A binder for this site on TonB, an energy transducer from Flavobacterium, faces a mixed chemical problem. Greasy and aromatic side chains from a helix and neighboring strands lie among charged residues and backbone groups that can take hydrogen bonds. An antibody Fv has to cover the first kind without stranding the second. All structures and binding changes described here came from computation, not experiment.

Target sequence: MQKISVIKVESKPKNKLHGNDNKVYNLTLVKSLPKYPGGIEKFHVFLTKNYVVPKEVAEDEQPSGAVFATIIIEKDGAVSDIEILRDFGYGSGKELERVLRLCPNWIPATIDGEPVRCLYSIPYYVR

Starting Fv: VH: EVQLVESGGGLVQPGGSLRLSCAASGFDIDDYDIHWVRQAPGKGLEWVARIFAGNDNTRYADSVKGRFTISADTSKNTAYLQMNSLRAEDTAVYYCAKFVPVSVVEYSVVWGQGTLVTVSS VL: DIQMTQSPSSLSASVGDRVTITCRASQDLSFGDYSFLAWYQQKPGKAPKLLIYWNSNLQSGVPSRFSGSGSGTDFTLTISSLQPEDFATYYCQQILGDNWTFGQGTKVEIK

Modelled complex:
């Protein structure tokens, strides 16, 4: 379980019924998974339409590959804490980070019907 | 509801040509990778080619480069595999598959039923 | 290209047996706590059926007797108690690369 301590909590959140406002849950611990609006197919389309393929990769003459990121889906569904764990150079990871910042709010994960913060992993194949 | 249907298989002589179709329904082919995978009689699965129809980005297995061309017609929501200079070893059932790998907890792959290509004198 | 090597190429087993199939990749497939690896089941005349994705995630509708384990370059598919409907050919697949590659397959036969 990843633990993140932030002294300056964003002023937007107020005390929730959970008591663990900063806890980030692993996907295996939640009862309802976080979901992109419209599901995985819509998320796929969102990524592919917004991602600008690096010029060095265009025309499929250069190394292609996967970029791997993690995000936090916040209790309100906002995407935060975007971290690129793997890329293949040419700015491929930085571009995925830019696109992920454009996400609409997701449907957040829940435990017993209450929204929780959840770590979410994203493999993305650059074309 | 999401479906892929292959067609165009048949008997062809060595050196001949054949075009396979992969008709998609339930989604817009323009947004996804479409793969061709083949299986020779009694043998394993062999990846052949991939297209991302949105920008016509293509990749080919070394065994088919220069002979096969993958393409898509988005107005017909169909991918194609043009096979030229066919050889006996190209005899196989050809499957098309749709793949969406954007989540570690959600994984989507859809296969067609396959179409048989026989290359024989 | 990433090469995938399965072992054994075939095996015979009885209903109720524990069956293990191994797969070795020519490159490290790991990515954090995940692996770019899937397992398929195929019966004659049918398209491949996905069993396991990301090495250890069970596809919806697949019985819990199937499991995937391993990491890096060495992976194992386990069937904890073989059932009559499990006699089939099994394939590992890597999806790290831009192209797919499959292991050569393992045929699981009765008796």
């Amino acid at each position: 379980m990843q633990k993140i301590s932030v002294i300056k909590v964003e002023s937007k959140p107020k005390n929730k019924l959970h008591g663990n406002d900063n806890k980030v849950y692993n996907l295996t611990l939640v009862k309802s998974l976080p979901k992109y609006p419209g599901g995985i197919e819509k998320f796929h389309v969102f990524l592919t339409k917004n991602y600008v393929v690096p010029k060095e990769v265009a025309e499929d003459e250069q190394p292609s590959g996967a970029v791997f990121a993690t995000i936090i889906i916040e209790k309100d569904g906002a995407v935060s804490d975007i971290e690129i764990l793997r890329d293949f150079g040419y700015g491929s990871g930085k571009e995925l980070e830019r696109v992920l910042r454009l996400c609409p709010n997701w449907i957040p994960a829940t435990i017993d019907g209450e929204p929780v913060r959840c770590l979410y992993s994203i493999p993305y194949y650059v074309r | 509801e999401v479906q892929l249907v292959e067609s165009g298989g048949g008997l062809v002589q060595p050196g001949g040509s054949l075009r396979l179709s992969c008709a998609a329904s339930g989604f817009d082919i323009d947004d996804y990778d479409i793969h061709w995978v083949r299986q020779a009689p009694g043998k394993g699965l062999e990846w052949v080619a991939r297209i991302f129809a949105g920008n016509d980005n293509t990749r080919y297995a070394d065994s088919v480069k220069g002979r096969f061309t993958i393409s898509a017609d988005t107005s017909k929501n169909t991918a194609y595999l043009q096979m030229n200079s066919l050889r006996a070893e190209d005899t196989a059932v050809y499957y098309c598959a749709k793949f969406v790998p954007v989540s570690v907890v959600e994984y989507s792959v859809v296969w067609g039923q396959g179409t048989l290509v026989t290359v024989s004198s | 290209d990433i090469q995938m090597t399965q072992s054994p190429s075939s095996l015979s087993a009885s209903v109720g047996d524990r069956v293990t199939i191994t797969c070795r990749a020519s490159q490290d497939l790991s990515f954090g706590d995940y692996s770019f690896l899937a397992w398929y089941q195929q019966k004659p005349g049918k398209a491949p059926k996905l069993l396991i994705y990301w090495n250890s995630n069970l596809q919806s509708g697949v019985p819990s007797r199937f499991s995937g384990s391993g990491s890096g370059t060495d992976f194992t598919l386990t069937i904890s108690s073989l059932q009559p409907e499990d006699f089939a050919t099994y394939y590992c697949q890597q999806i790290l690369g831009d192209n797919w590659t499959f292991g050569q397959g393992t045929k699981v036969e009765i008796k």

Numbering runs sequentially along each chain rather than following an antibody scheme. The starting Fv served as the first lead.

## Step 1: heavy-chain V100I

Heavy-chain V100I left predicted binding essentially unchanged. This CDR-H3 valine rested against the target's helical His44, and isoleucine did the same. Light-chain Phe36 picked up target Pro123, but the extra carbon brought no evident benefit, and valine stayed.

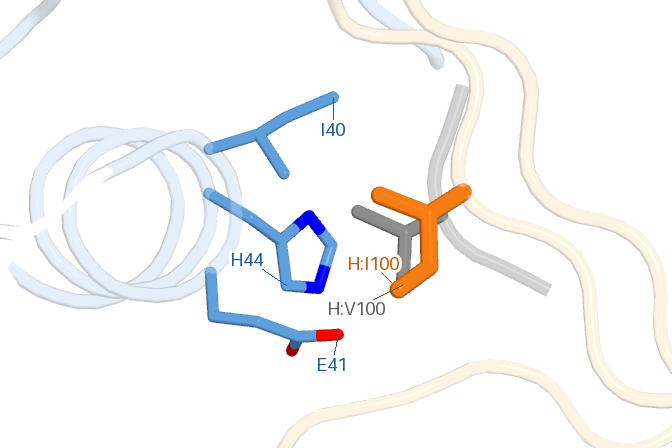
Heavy-chain V100I beside Ile40, Glu41 and His44, with the old side chain in gray, the new one in orange and target residues in blue. Only one of the repeated predictions is pictured each time, with dashes for its possible hydrogen bonds; some don't hold up in repeat predictions, and the text doesn't count them.

## Step 2: heavy-chain D33Y

Heavy-chain D33Y underperformed the current lead in silico. Asp33, in CDR-H1, had formed a salt bridge with target Arg127. Tyrosine still leaned on the arginine but could not pair with its charge, and heavy-chain Asn55 lost its hydrogen bond to the Arg127 backbone. Those polar losses were the likely cost, and aspartate was kept.

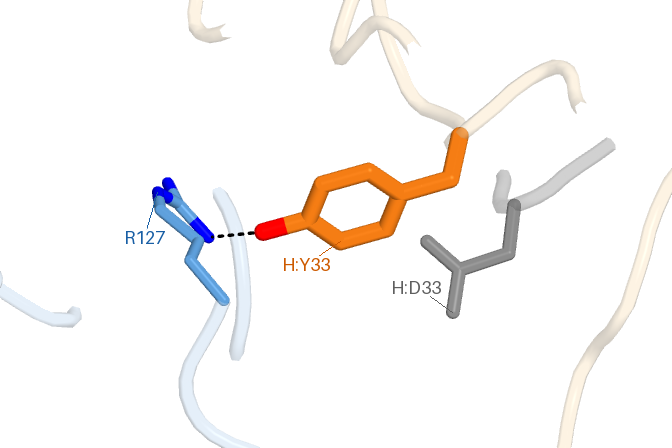
Heavy-chain D33Y with target Arg127.

## Step 3: heavy-chain Y32R

With heavy-chain Y32R, the design scored level with the current lead. The CDR-H1 tyrosine had hydrogen-bonded to target Glu41 and lain against both Glu41 and His44. Arginine exchanged all that for a salt bridge to Glu41, apparently an even trade, and was not adopted.

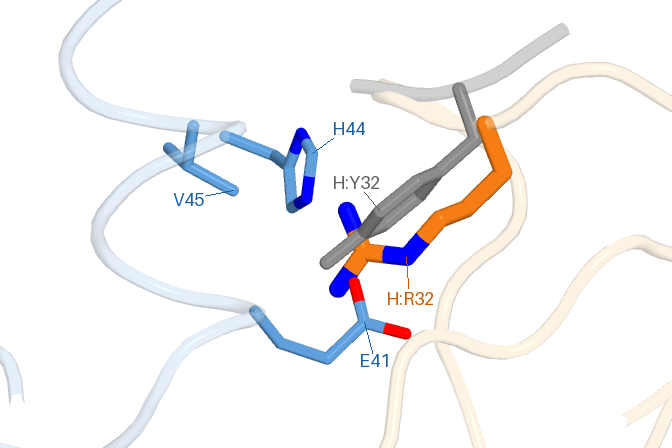
Heavy-chain Y32R near target Glu41, His44 and Val45.

## Step 4: heavy-chain F52E

Predicted binding was far weaker with heavy-chain F52E. The CDR-H2 phenylalanine had covered target Thr48 and Arg127. A glutamate near an arginine looks attractive on paper, but the mutant could not be placed reliably on the target, so its contacts are unknown. Losing the ring's broad surface may have been the trouble. Phe52 remained.

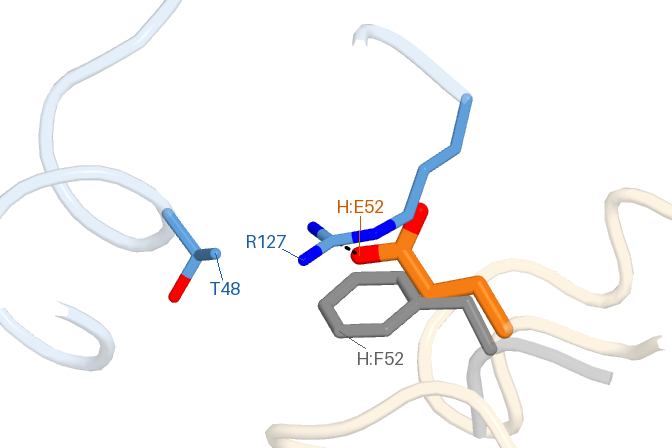
Heavy-chain F52E with target Thr48 and Arg127.

## Step 5: heavy-chain E106V

Heavy-chain E106V made no real difference in silico. The CDR-H3 glutamate touched target Ile40, and valine, seemingly a better match for that hydrocarbon, simply preserved the contact. A salt bridge also appeared between light-chain Asp98 and target Arg127, but the current lead stood.

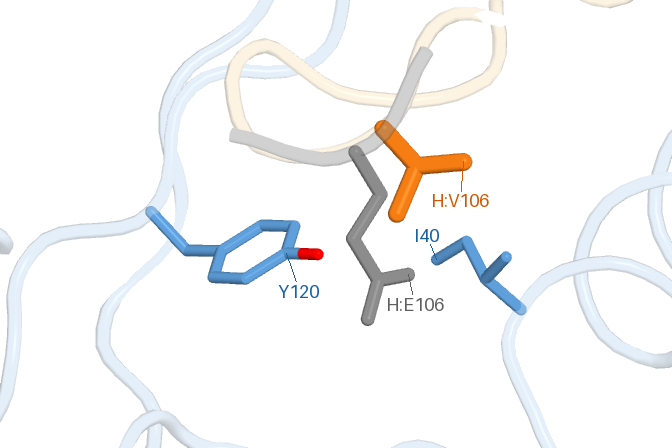
Heavy-chain E106V near target Ile40 and Tyr120.

## Step 6: heavy-chain R59F + S103T

The heavy-chain pair R59F + S103T scored below the current lead. In CDR-H2, Phe59 settled against target Ser64, which arginine had only grazed. In CDR-H3, Thr103 added target Phe43 to the serine's contacts with Ile40 and Tyr120, but lost the hydrogen bond to Tyr120. Heavy-chain Val105 also slipped off target Leu27. The missing bond was a plausible cause, though neither mutation was tested alone. Both were dropped.

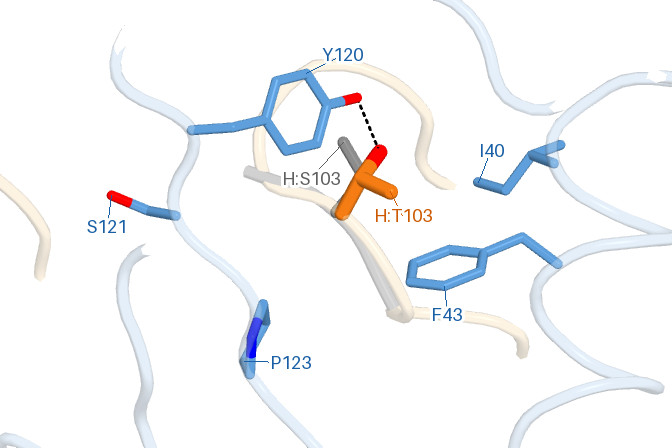
Heavy-chain S103T among target Ile40, Phe43 and Tyr120.

## Step 7: heavy-chain E106F

For heavy-chain E106F, predicted binding held about steady. The ring met target Ile40 just as glutamate had, while heavy-chain Ser103 lost touch with that residue. With acidic, branched and aromatic side chains faring alike, position 106 looked permissive, and it stayed glutamate.

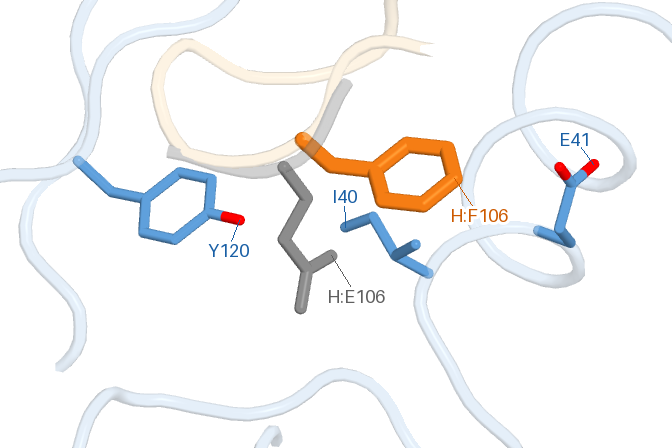
Heavy-chain E106F near target Ile40, Glu41 and Tyr120.

## Step 8: heavy-chain Y32F + light-chain F36Y

Heavy-chain Y32F + light-chain F36Y outperformed the current lead in silico. Heavy-chain Phe32 gave up the hydrogen bond to target Glu41 but kept its ring against Glu41 and His44. In CDR-L1, light-chain Tyr36 retained target Ala66 and Tyr125 and reached Arg86 as well. A hydroxyl may have suited that polar neighbor, but the credit could not be divided between the mutations. Both were carried forward.

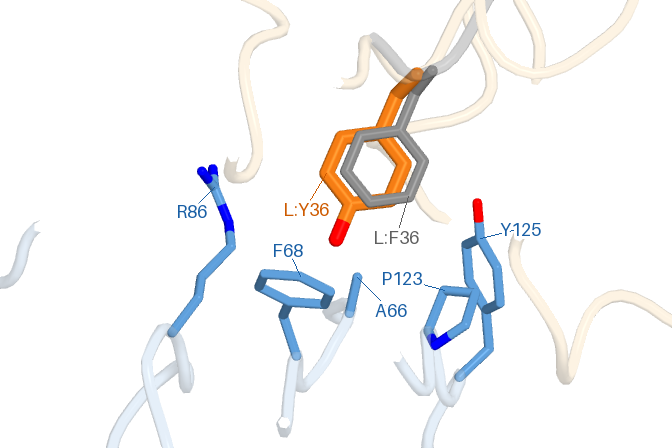
Light-chain F36Y among target Ala66, Arg86 and Tyr125.

## Step 9: heavy-chain R59Q

Heavy-chain R59Q scored on a par with the current lead. Arginine had brushed target Ser64, and glutamine brushed the adjacent Pro63. Such glancing contact with a loop probably left little to gain or lose, and Arg59 was retained.

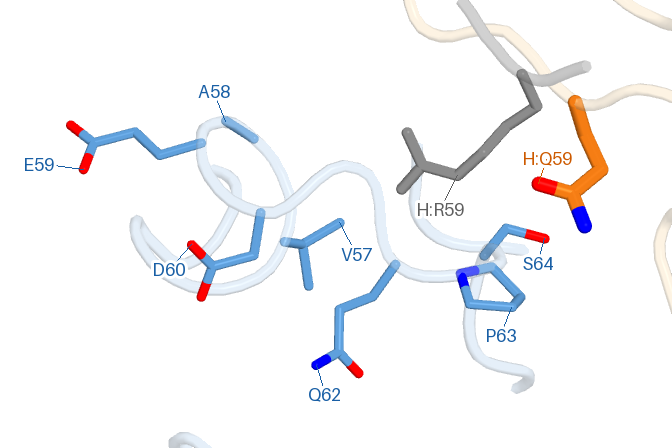
Heavy-chain R59Q beside the target loop holding Gln62, Pro63 and Ser64.

## Step 10: heavy-chain F52Y + S103F

Combining heavy-chain F52Y + S103F gave weaker predicted binding. Tyr52 stayed on target Arg127 and hydrogen-bonded to Thr48. Phe103, however, lost the serine's bond to target Tyr120 and only skimmed Ile40 and Pro123.

The whole pose shifted. Among other changes, heavy-chain Val102 left target Ile40, and light-chain Trp54 traded places with Tyr36 as a partner for target Pro123. A bulky ring may not have fitted where serine sat, although Tyr52 could have shared the blame. Neither mutation was kept.

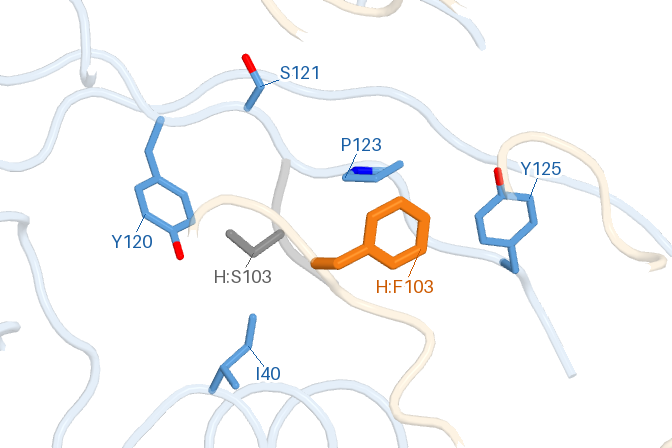
Heavy-chain S103F near target Ile40, Tyr120 and Pro123.

## Step 11: heavy-chain V100Q

Heavy-chain V100Q scored above the current lead. Glutamine preserved the packing against target His44, bonded to it through its own main chain, and reached across to hydrogen-bond with the backbone of target Tyr125. Heavy-chain Arg59 also came to rest on target Glu61. Where isoleucine had offered only more hydrocarbon, a longer side chain with a polar tip seemed to tie helix and strand together. This design became the current lead.

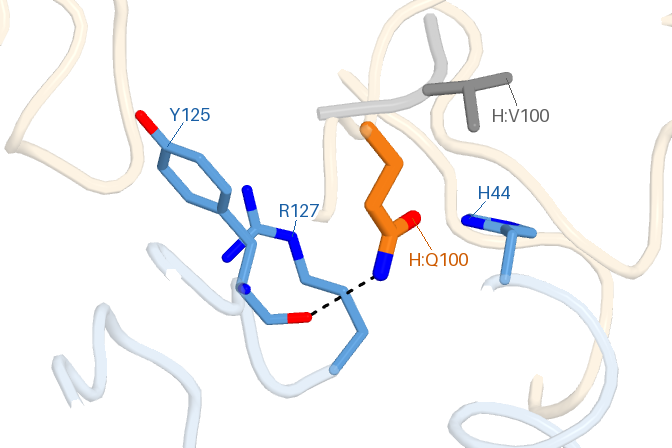
Heavy-chain V100Q with target His44, Tyr125 and Arg127.

## Step 12: light-chain L96W

Light-chain L96W underperformed in silico. The CDR-L3 leucine lay against target Arg86, and tryptophan added Ala66. But light-chain Tyr36 lost Arg86, and light-chain Asp98 lost a salt bridge to target Arg127 that was present in the current lead. The indole perhaps crowded its neighbors, so leucine stayed.

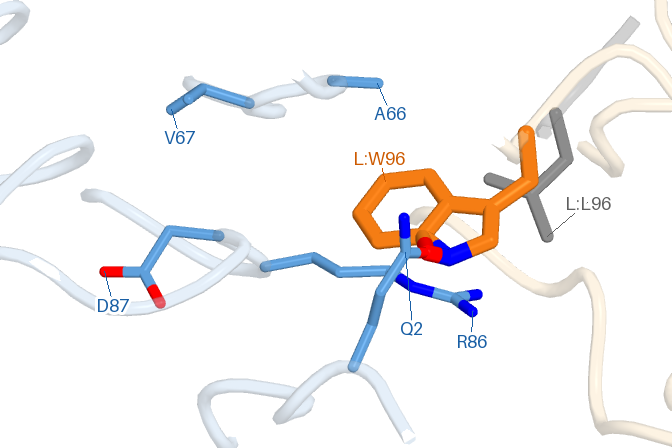
Light-chain L96W near target Ala66 and Arg86.

## Step 13: heavy-chain R50W

Predicted binding barely moved with heavy-chain R50W. Arg50, in CDR-H2, lay against target Arg127, bringing like charges close together. Tryptophan kept the contact without the charge, which suggested that any repulsion had cost little. It was not taken forward.

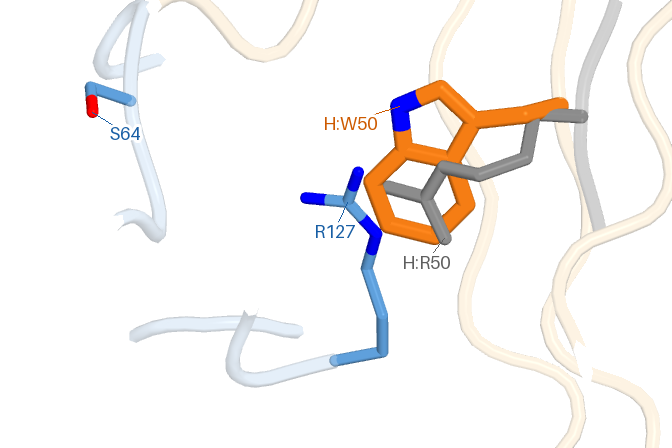
Heavy-chain R50W with target Ser64 and Arg127.

## Step 14: heavy-chain R50E

Heavy-chain R50E scored far below the current lead. Charge reversal produced no salt bridge: the shorter glutamate lost target Arg127 and only grazed Ser64, while light-chain Tyr36 came away from target Arg86. Since arginine and tryptophan had performed alike, a large, flat-ended side chain against Arg127 probably mattered more than complementary charge. Arg50 stayed.

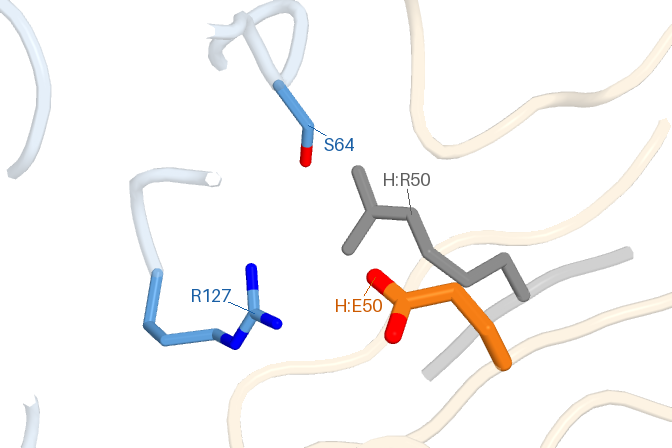
Heavy-chain R50E with target Ser64 and Arg127.

## Step 15: heavy-chain Q100R

Predicted binding was stronger with heavy-chain Q100R. Arginine no longer packed against target His44, but it held the main-chain bond to that residue and the bond to the Tyr125 backbone. It also hydrogen-bonded to target Thr48 and Tyr124 and lay along the latter. Elsewhere, light-chain Asp33 bonded to target Asn26, and light-chain Tyr34 met target Ser121. Greater reach and a tip rich in hydrogen-bond donors likely explained the gain, and the mutation was kept.

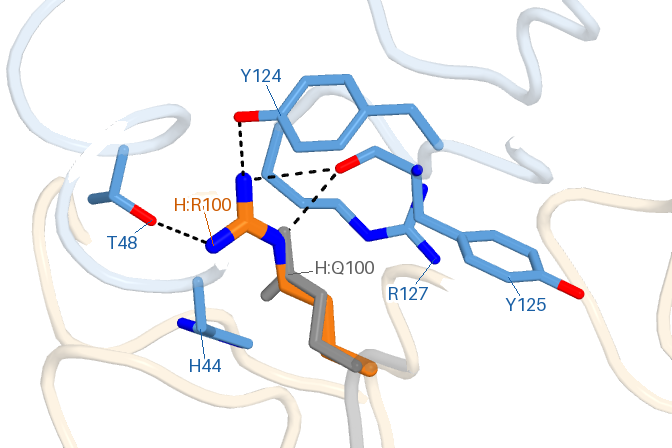
Heavy-chain Q100R among target His44, Thr48, Tyr124 and Tyr125.

## The resulting design

The best design carried heavy-chain Y32F + V100R and light-chain F36Y. It scored far above the starting Fv, with a confidently modelled interface.

Final Fv: VH: EVQLVESGGGLVQPGGSLRLSCAASGFDIDDFDIHWVRQAPGKGLEWVARIFAGNDNTRYADSVKGRFTISADTSKNTAYLQMNSLRAEDTAVYYCAKFRPVSVVEYSVVWGQGTLVTVSS VL: DIQMTQSPSSLSASVGDRVTITCRASQDLSFGDYSYLAWYQQKPGKAPKLLIYWNSNLQSGVPSRFSGSGSGTDFTLTISSLQPEDFATYYCQQILGDNWTFGQGTKVEIK

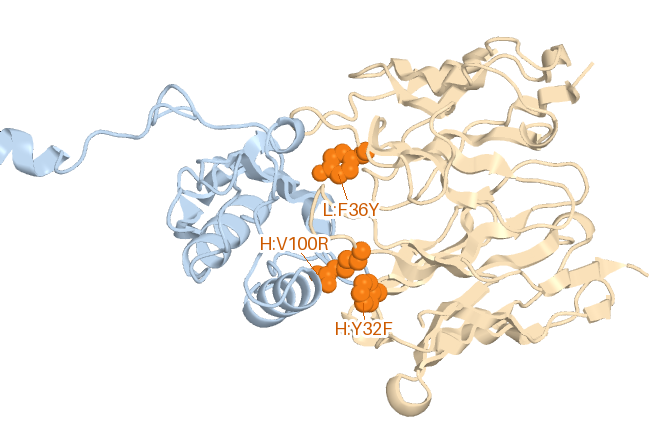
The final complex, with the target in pale blue, the binder in pale orange and side chains that differ from the start as orange spheres.

## What this target wants

The predictions favored a CDR-H3 that combined packing with well-placed hydrogen bonds. The clearest gains came at heavy-chain position 100, from a long donor, ideally arginine, reaching target Thr48, Tyr124 and the Tyr125 backbone. Heavy-chain Val102 and Val105, never varied, covered hydrophobic patches around target Phe43 and Leu27. Small Ser103 bonded to target Tyr120, and both paired changes that replaced it fared worse.

Around target Arg127, the models favored an acid at heavy-chain 33, an aromatic ring at 52 and a large side chain at 50. Heavy-chain Phe32 on target His44 and light-chain Tyr36 on target Ala66 and Tyr125 were favored as a pair. Heavy-chain 106 tolerated varied chemistry, and 59 accepted glutamine.

The predictions argued against glutamate at heavy-chain 50 or 52, despite the nearby positive charge, and against tryptophan at light-chain 96 or any added bulk that displaces existing polar contacts.